User: The target is a carrier domain-containing protein: MTVDVSALQEKIRDIIEQELELEPGELTGSGHFIDEYDADSLSLITILARIEKELGVAVPQDELPNMPNLDGVYAVVTKVAGREPQNA

The starting binder is an antibody Fv: VH: QVQLQQSGPRLVRPSQTLSLTCAISGDSSSRTIKIESWIRQSPSRGLEWLGRTIRIVPGLNDYAVSVKSRITVNPDTSRNQFTLQLNSVTPEDTALYYCARMDINLSDPNFYFDYWGQGTLVTVSS VL: QSALTQPASVSGSPGQSITISCTGTSSDIGSYKYVSWYQQHPDKAPKVLLYEASKRPSGVSSRFSGSKSGNTASLTISGLQAEDQADYHCSSLGSRHMYVFGGGTKLTVL

Predicted starting complex, target first:
Amino acid sequence: MTVDVSALQEKIRDIIEQELELEPGELTGSGHFIDEYDADSLSLITILARIEKELGVAVPQDELPNMPNLDGVYAVVTKVAGREPQNA
Amino acid sequence: QVQLQQSGPRLVRPSQTLSLTCAISGDSSSRTIKIESWIRQSPSRGLEWLGRTIRIVPGLNDYAVSVKSRITVNPDTSRNQFTLQLNSVTPEDTALYYCARMDINLSDPNFYFDYWGQGTLVTVSS
Amino acid sequence: QSALTQPASVSGSPGQSITISCTGTSSDIGSYKYVSWYQQHPDKAPKVLLYEASKRPSGVSSRFSGSKSGNTASLTISGLQAEDQADYHCSSLGSRHMYVFGGGTKLTVL
Repeated sequence: MTVDVSALQEKIRDIIEQELELEPGELTGSGHFIDEYDADSLSLITILARIEKELGVAVPQDELPNMPNLDGVYAVVTKVAGREPQNA
Repeated sequence: QVQLQQSGPRLVRPSQTLSLTCAISGDSSSRTIKIESWIRQSPSRGLEWLGRTIRIVPGLNDYAVSVKSRITVNPDTSRNQFTLQLNSVTPEDTALYYCARMDINLSDPNFYFDYWGQGTLVTVSS
Repeated sequence: QSALTQPASVSGSPGQSITISCTGTSSDIGSYKYVSWYQQHPDKAPKVLLYEASKRPSGVSSRFSGSKSGNTASLTISGLQAEDQADYHCSSLGSRHMYVFGGGTKLTVL
């Protein structure tokens, strides 16, 4: 079972672009969600809910401060998914 | 069981600041994300959401456009409370004020207010 | 970018079914996926009846049902009872996460 990391990251990018209403190419790895894309207090919550539902990765809520940009989301989601498909 | 108990003045003069407190009791350890809001109700405008705070992302608050320039909602984690401050009030701010809370489970987010305070009728007049 | 539109009042007789509509604007409020309905009796805080347009929280009677089509959500109360006489509010969490309520509907049971 090779969840292609590149395919996972592309799905994450798509979710974030939709939730933040961004055009293709606008979202960068280091662009701060709040400062550059007008994310609001619920933006990360809706993004994480979609990641769990659509990608099967349940991110713990205490990781929210560690995800201010796309690279942060990649790192956290990869860490959580890498522990275990698992989720048991 | 969770209960929200409101306190604060019931009469405020025009141009002053309206301050209300919502104290939470009966809370248990939970994996839900708690979103704390203030909502007011008047005959002319019905229910009106004013703003929210989220404790796990402190300092990141959202406010309704109609009050954004005058409102602050603050958590007080040490007392398990959250507060409303509405500056520069006018008689049009006379309303029944509620605190309310959503408990969000990421696996099935439902975005409705589970818990409501008892309401505080605030009158703004000279 | 107004609040959600509800009829000001509706009425029905015991045993009948009634429907309350809630209409938003498609461009300014965002998604109606997160539509909720609240019941409010006099001098009480609102209490949720439905969420996500049609789902019932535990403990809510199956006499309350909901649907959504286009920009309109509907609450239907079947088997109307005297205690259903109350105010009913719809709400939405739009794409900019601004929580909005409808103007409210007063249900009279005659």

How does it sit on the target?

Expert: All structures and binding effects here are computed predictions, not measurements. H: and L: mark the antibody's heavy and light chains, each numbered sequentially; target residues have no prefix.

The antibody covers a helix presenting Leu42, Ile45, Leu48 and Ala49, mainly with hydrophobic side chains from CDR-H1 and CDR-H3. CDR-H2 meets Ser41 and reaches across to Gln61 and Leu64, while L:His97 hydrogen-bonds to Asp40 in the adjoining loop.

User: Does the substitution H:Leu60Glu damage binding?

Expert: It doesn't; predicted binding is stable. Glutamate at this CDR-H2 position rests against Ile34 and Ser41 as leucine does, and its backbone adds a hydrogen bond to Ser41. Its methylene groups may stand in for leucine's. The starting design stays.

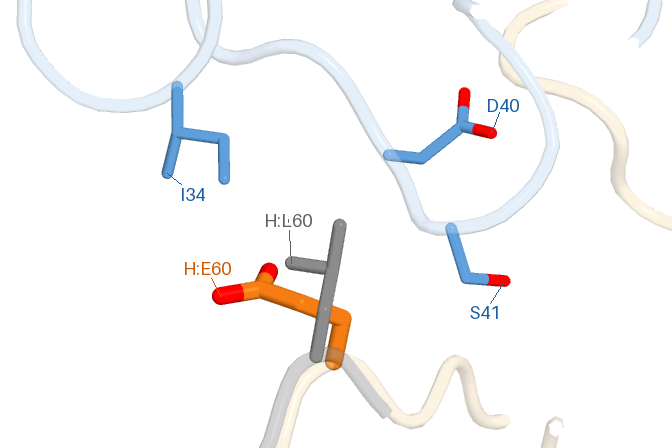
H:Leu60Glu beside Ile34, Asp40 and Ser41, with the old side chain gray, the new one orange and target residues blue. Dashes in these pictures mark polar contacts in a single prediction; the text counts only contacts that most of the models share.

User: With H:Phe111Thr, would the binder hold on more firmly?

Expert: No, less firmly in the prediction, so phenylalanine stays. Its CDR-H3 ring covers Leu42 and Thr46, whereas threonine reaches only Leu42. L:His97 also loses its packing against Leu42 and Ser43. A small polar residue probably covers this surface poorly.

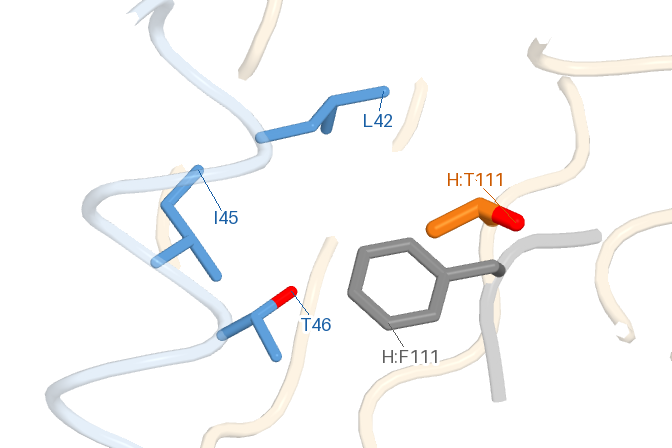
H:Phe111Thr beside Leu42, Ile45 and Thr46.

User: Could H:Ser107Pro give a tighter hold?

Expert: Yes, a tighter hold is predicted. Serine in CDR-H3 only grazes Glu52; proline lies against Glu52 and Lys53, and neighbouring H:Asp108 gains a salt bridge to Lys53, although H:Leu106 leaves Ile45. Proline may stiffen the loop in a useful shape. It carries forward.

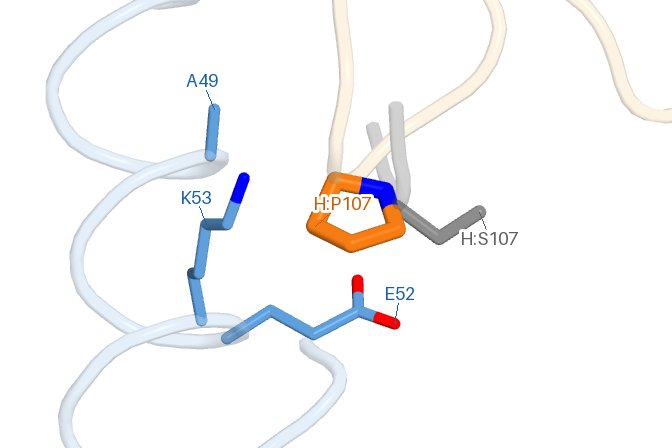
H:Ser107Pro beside Ala49, Glu52 and Lys53.

User: Is the H:Arg31Ser variant likely to gain or lose affinity?

Expert: Likely neither; predicted affinity matches the best design so far, which keeps arginine. Both residues hydrogen-bond to Gln61 through the CDR-H1 backbone, which needs no long side chain.

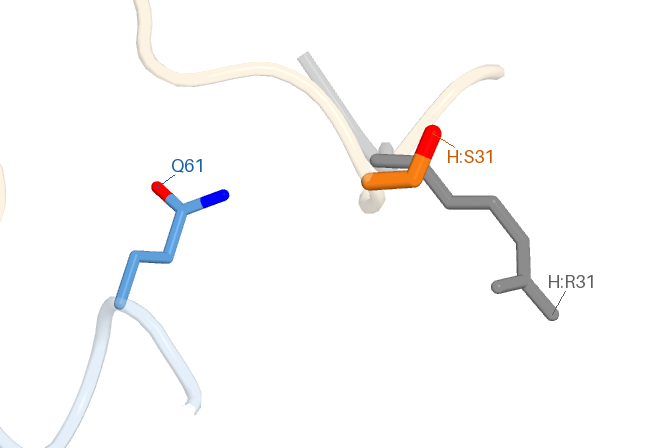
H:Arg31Ser beside Gln61.

User: Assess whether H:Arg31Thr damages binding.

Expert: It doesn't; modelled binding is stable. The backbone bond to Gln61 survives with a branched side chain too, suggesting a tolerant position. Arginine remains.

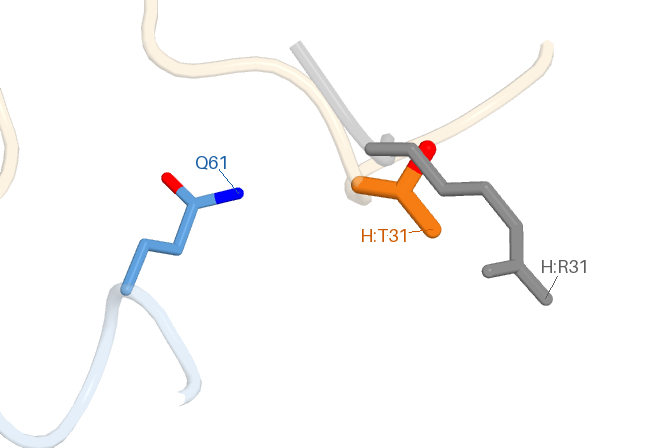
H:Arg31Thr beside Gln61.

User: Would L:Tyr99Trp make the binder hold on more firmly?

Expert: Yes, more firmly, according to the prediction. The CDR-L3 tyrosine has no consistent target contact, while tryptophan brushes Leu42, and H:Ile54 now meets Ile45. Such light contact hardly explains the gain, though the larger ring may brace neighbouring loops. Tryptophan is kept.

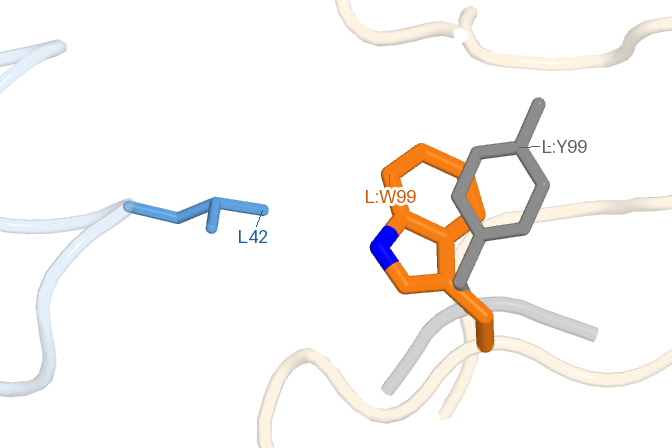
L:Tyr99Trp beside Leu42.

User: Could H:Pro109Leu tighten the hold?

Expert: No, the computed hold stays similar. Proline in CDR-H3 contacts Ala49, and leucine adds Ile45 and Thr46, but the salt bridge from H:Asp108 to Lys53 disappears. These effects may cancel. Proline stays.

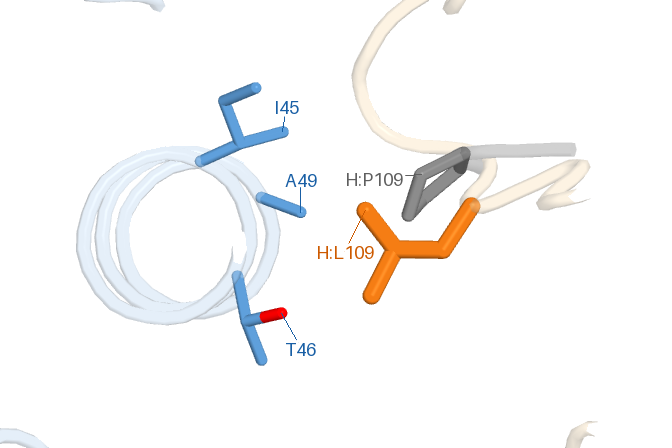
H:Pro109Leu beside Ile45, Thr46 and Ala49.

User: Is H:Phe111Ser likely to gain or lose affinity?

Expert: It is predicted to lose a great deal. In the best design so far, the ring lies on Leu42 and Ile45; serine makes no lasting target contact. H:Ile104 picks up Ile45, apparently without compensating. Together with the threonine round, this suggests a need for hydrophobic bulk, and phenylalanine is retained.

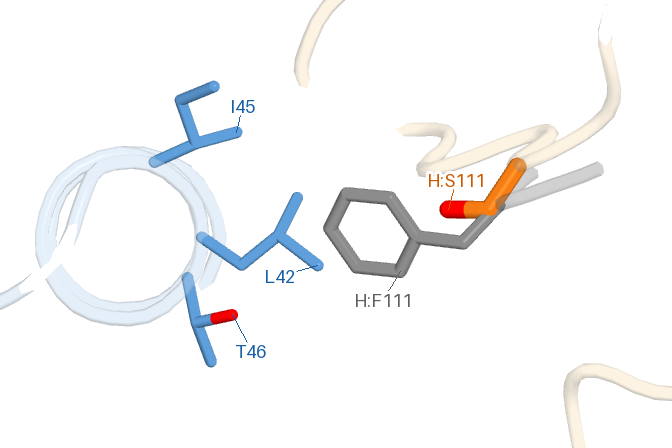
H:Phe111Ser beside Leu42, Ile45 and Thr46.

User: Assess whether H:Ile104Tyr damages binding.

Expert: It does; predicted binding suffers badly. The CDR-H3 isoleucine only skims Ile45, whereas tyrosine presses against Ile45 and Ala49 and hydrogen-bonds to Thr46. However, H:Phe111 loses Ile45, H:Val57 loses Leu64, and H:Arg52 loses its hydrogen bond to Ser41. The ring seems to make room for itself at the wider interface's expense, and it is dropped.

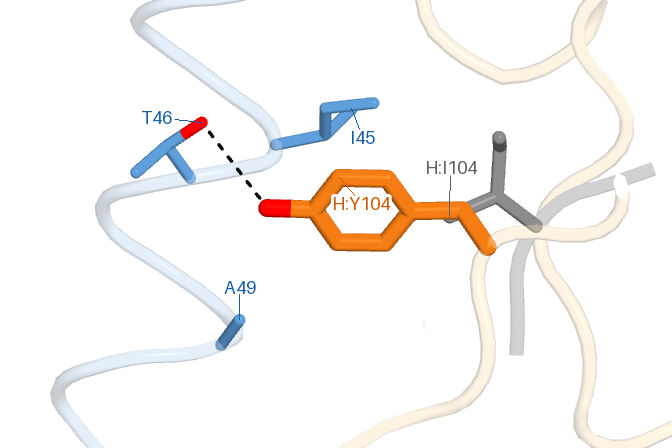
H:Ile104Tyr beside Ile45, Thr46 and Ala49.

User: With H:Ile54Phe, would the binder hold on more firmly?

Expert: Yes, a firmer hold is expected. Phenylalanine keeps isoleucine's CDR-H2 contacts with Ser41 and Ile45 and extends to Leu64, while H:Ile104 settles against Ile45. Bridging these hydrophobic residues apparently outweighs the lost hydrogen bonds from H:Arg31 to Gln61 and H:Asp62 to Ser41. This becomes the best design so far.

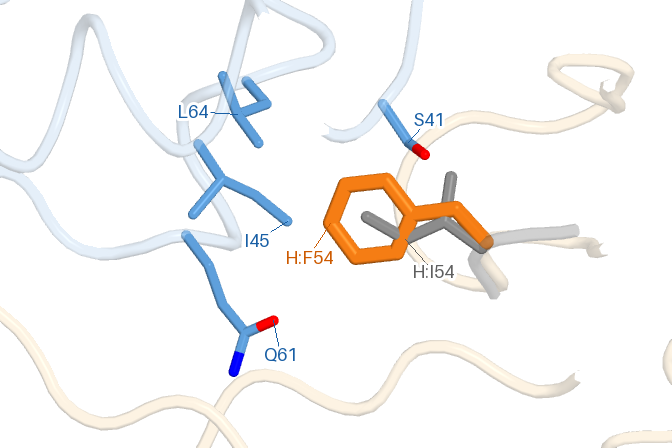
H:Ile54Phe beside Ser41, Ile45, Gln61 and Leu64.

User: Could H:Ile56Arg give a tighter hold?

Expert: No, a much looser hold is predicted. Isoleucine in CDR-H2 sits against Gln61 and Pro65. Arginine keeps Gln61 and forms a salt bridge with the target's Asp62, but gives up Pro65, while H:Leu60 loses Ile34 and Asp40. The charge pair probably cannot repay the disturbed packing. Isoleucine stays.

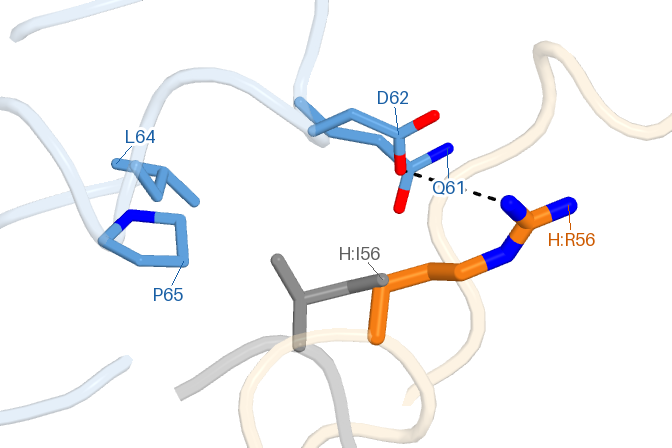
H:Ile56Arg beside the target's Gln61, Asp62, Leu64 and Pro65.

User: Is the H:Phe54Val variant likely to gain or lose affinity?

Expert: It is expected to lose affinity. Valine no longer reaches Leu64 and scarcely meets Ser41 and Ile45, and H:Ile104 loses its packing on Ile45. Since neither valine nor isoleucine matches phenylalanine, the ring's reach seems to matter. Phenylalanine remains.

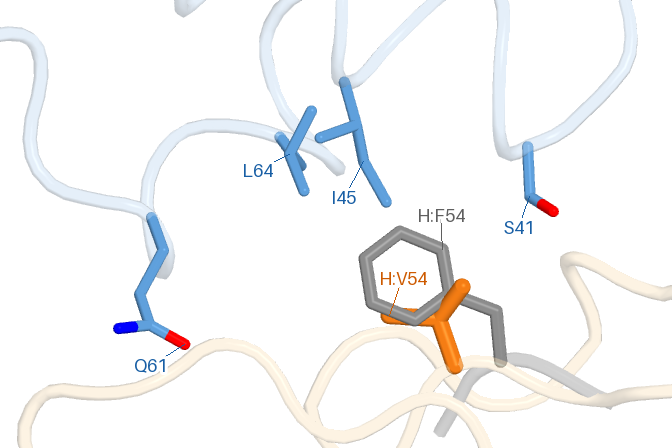
H:Phe54Val beside Ser41, Ile45, Gln61 and Leu64.

User: Does H:Leu106Phe damage binding?

Expert: It does; modelled binding suffers. The CDR-H3 leucine contacts Leu48 and Ala49, and phenylalanine adds Ile45, while contact with Leu64 passes from H:Val57 to H:Ile56. These changes don't clearly explain the loss; the rigid ring may simply fit less well. Leucine is retained.

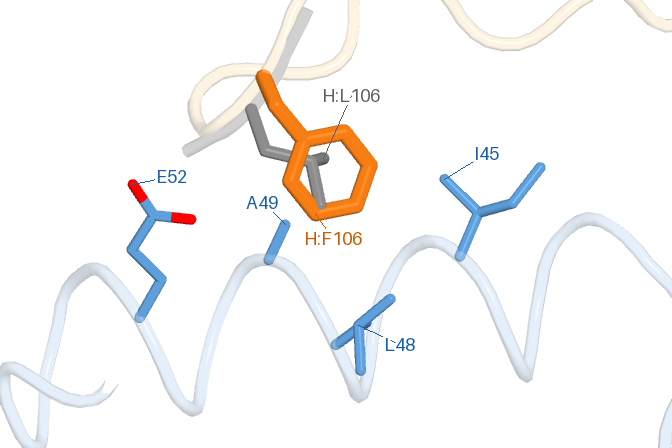
H:Leu106Phe beside Ile45, Leu48, Ala49 and Glu52.

User: Would H:Ile56Asn make the binder hold on more firmly?

Expert: No, less firmly in the prediction. Asparagine loses Pro65 and only grazes Gln61, although framework residue H:Asp62 gains hydrogen bonds to Ser41. Both polar replacements at this position shed packing, suggesting that isoleucine's nonpolar surface suits the site. Isoleucine stays.

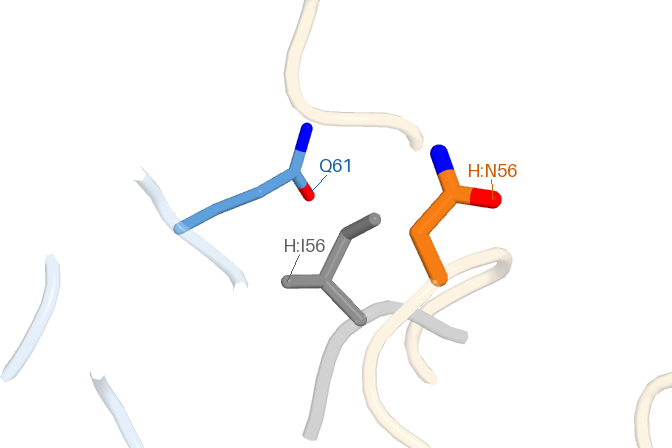
H:Ile56Asn beside Gln61, with the old binder laid onto the new pose.

User: Could H:Ser30Tyr tighten the hold?

Expert: No, the predicted hold stays similar. Either residue bonds to Gln61 through the CDR-H1 backbone, and the ring adds no target contact. Serine remains.

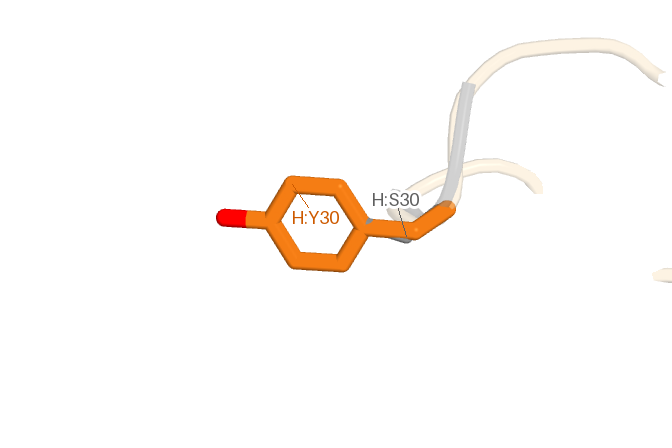
H:Ser30Tyr, with no target residue close enough to be drawn.

User: Is H:Leu60Ile likely to gain or lose affinity?

Expert: Likely neither; computed affinity holds. Isoleucine keeps leucine's contacts with Ile34, Asp40 and Ser41 and adds Leu44, while H:Arg52 gains a salt bridge to Asp40. As in the glutamate round, extra contacts bring no clear benefit, so the position looks permissive. Leucine stays.

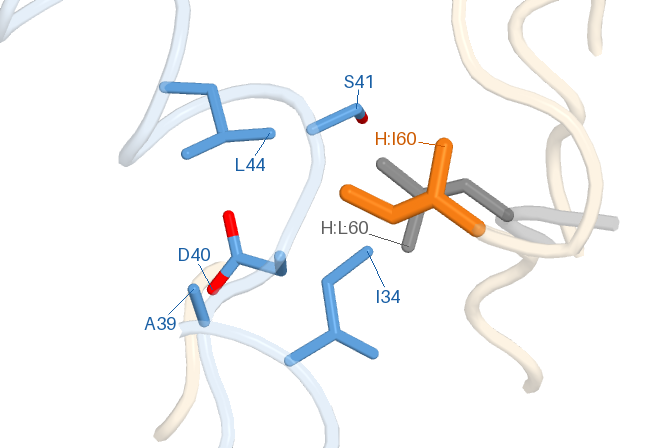
H:Leu60Ile beside Ile34, Ala39, Asp40, Ser41 and Leu44.

User: Assess whether H:Ile35Val damages binding.

Expert: It doesn't; predicted binding is stable. The CDR-H1 isoleucine rests on Ile45, while the shorter valine only brushes Ser41 and Ile45, and H:Ile56 gains contact with Leu64. Other residues surrounding Ile45 may cushion the change. Isoleucine is kept.

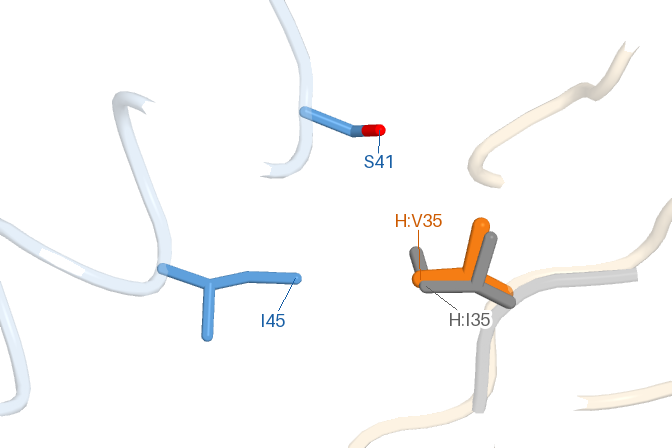
H:Ile35Val beside Ser41 and Ile45.

User: Which design is best overall?

Expert: The H:Ile54Phe/H:Ser107Pro/L:Tyr99Trp variant has a confidently modelled interface and is predicted to bind far better than the start. Its sequence is: VH: QVQLQQSGPRLVRPSQTLSLTCAISGDSSSRTIKIESWIRQSPSRGLEWLGRTFRIVPGLNDYAVSVKSRITVNPDTSRNQFTLQLNSVTPEDTALYYCARMDINLPDPNFYFDYWGQGTLVTVSS VL: QSALTQPASVSGSPGQSITISCTGTSSDIGSYKYVSWYQQHPDKAPKVLLYEASKRPSGVSSRFSGSKSGNTASLTISGLQAEDQADYHCSSLGSRHMWVFGGGTKLTVL

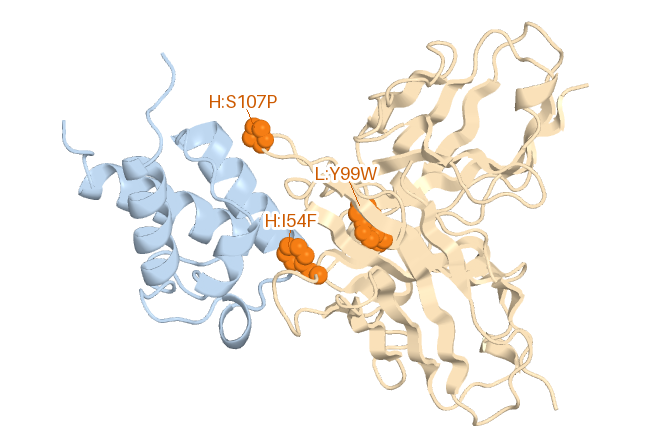
The final complex, with the target pale blue, the binder pale orange and side chains that differ from the start as orange spheres.

User: What does this target want from a binder?

Expert: The predictions favor well-fitted hydrophobic cover of its helical face. That means phenylalanine at H:111 over Leu42 and Ile45, phenylalanine at H:54 bridging Ile45 and Leu64, isoleucine at H:56 against Gln61 and Pro65, and leucine at H:106 over Leu48 and Ala49. They also favor proline at H:107 beside Glu52 and Lys53, and tryptophan at L:99, perhaps as indirect support.

H:30 and H:31 bond through their backbones and tolerate the side chains tried, while H:35, H:60 and H:109 also allow some variation. The predictions argue against shrinking H:54 or H:111, making H:56 polar or charged, and placing aromatic rings at H:104 or H:106, even when the new side chain gains contacts of its own.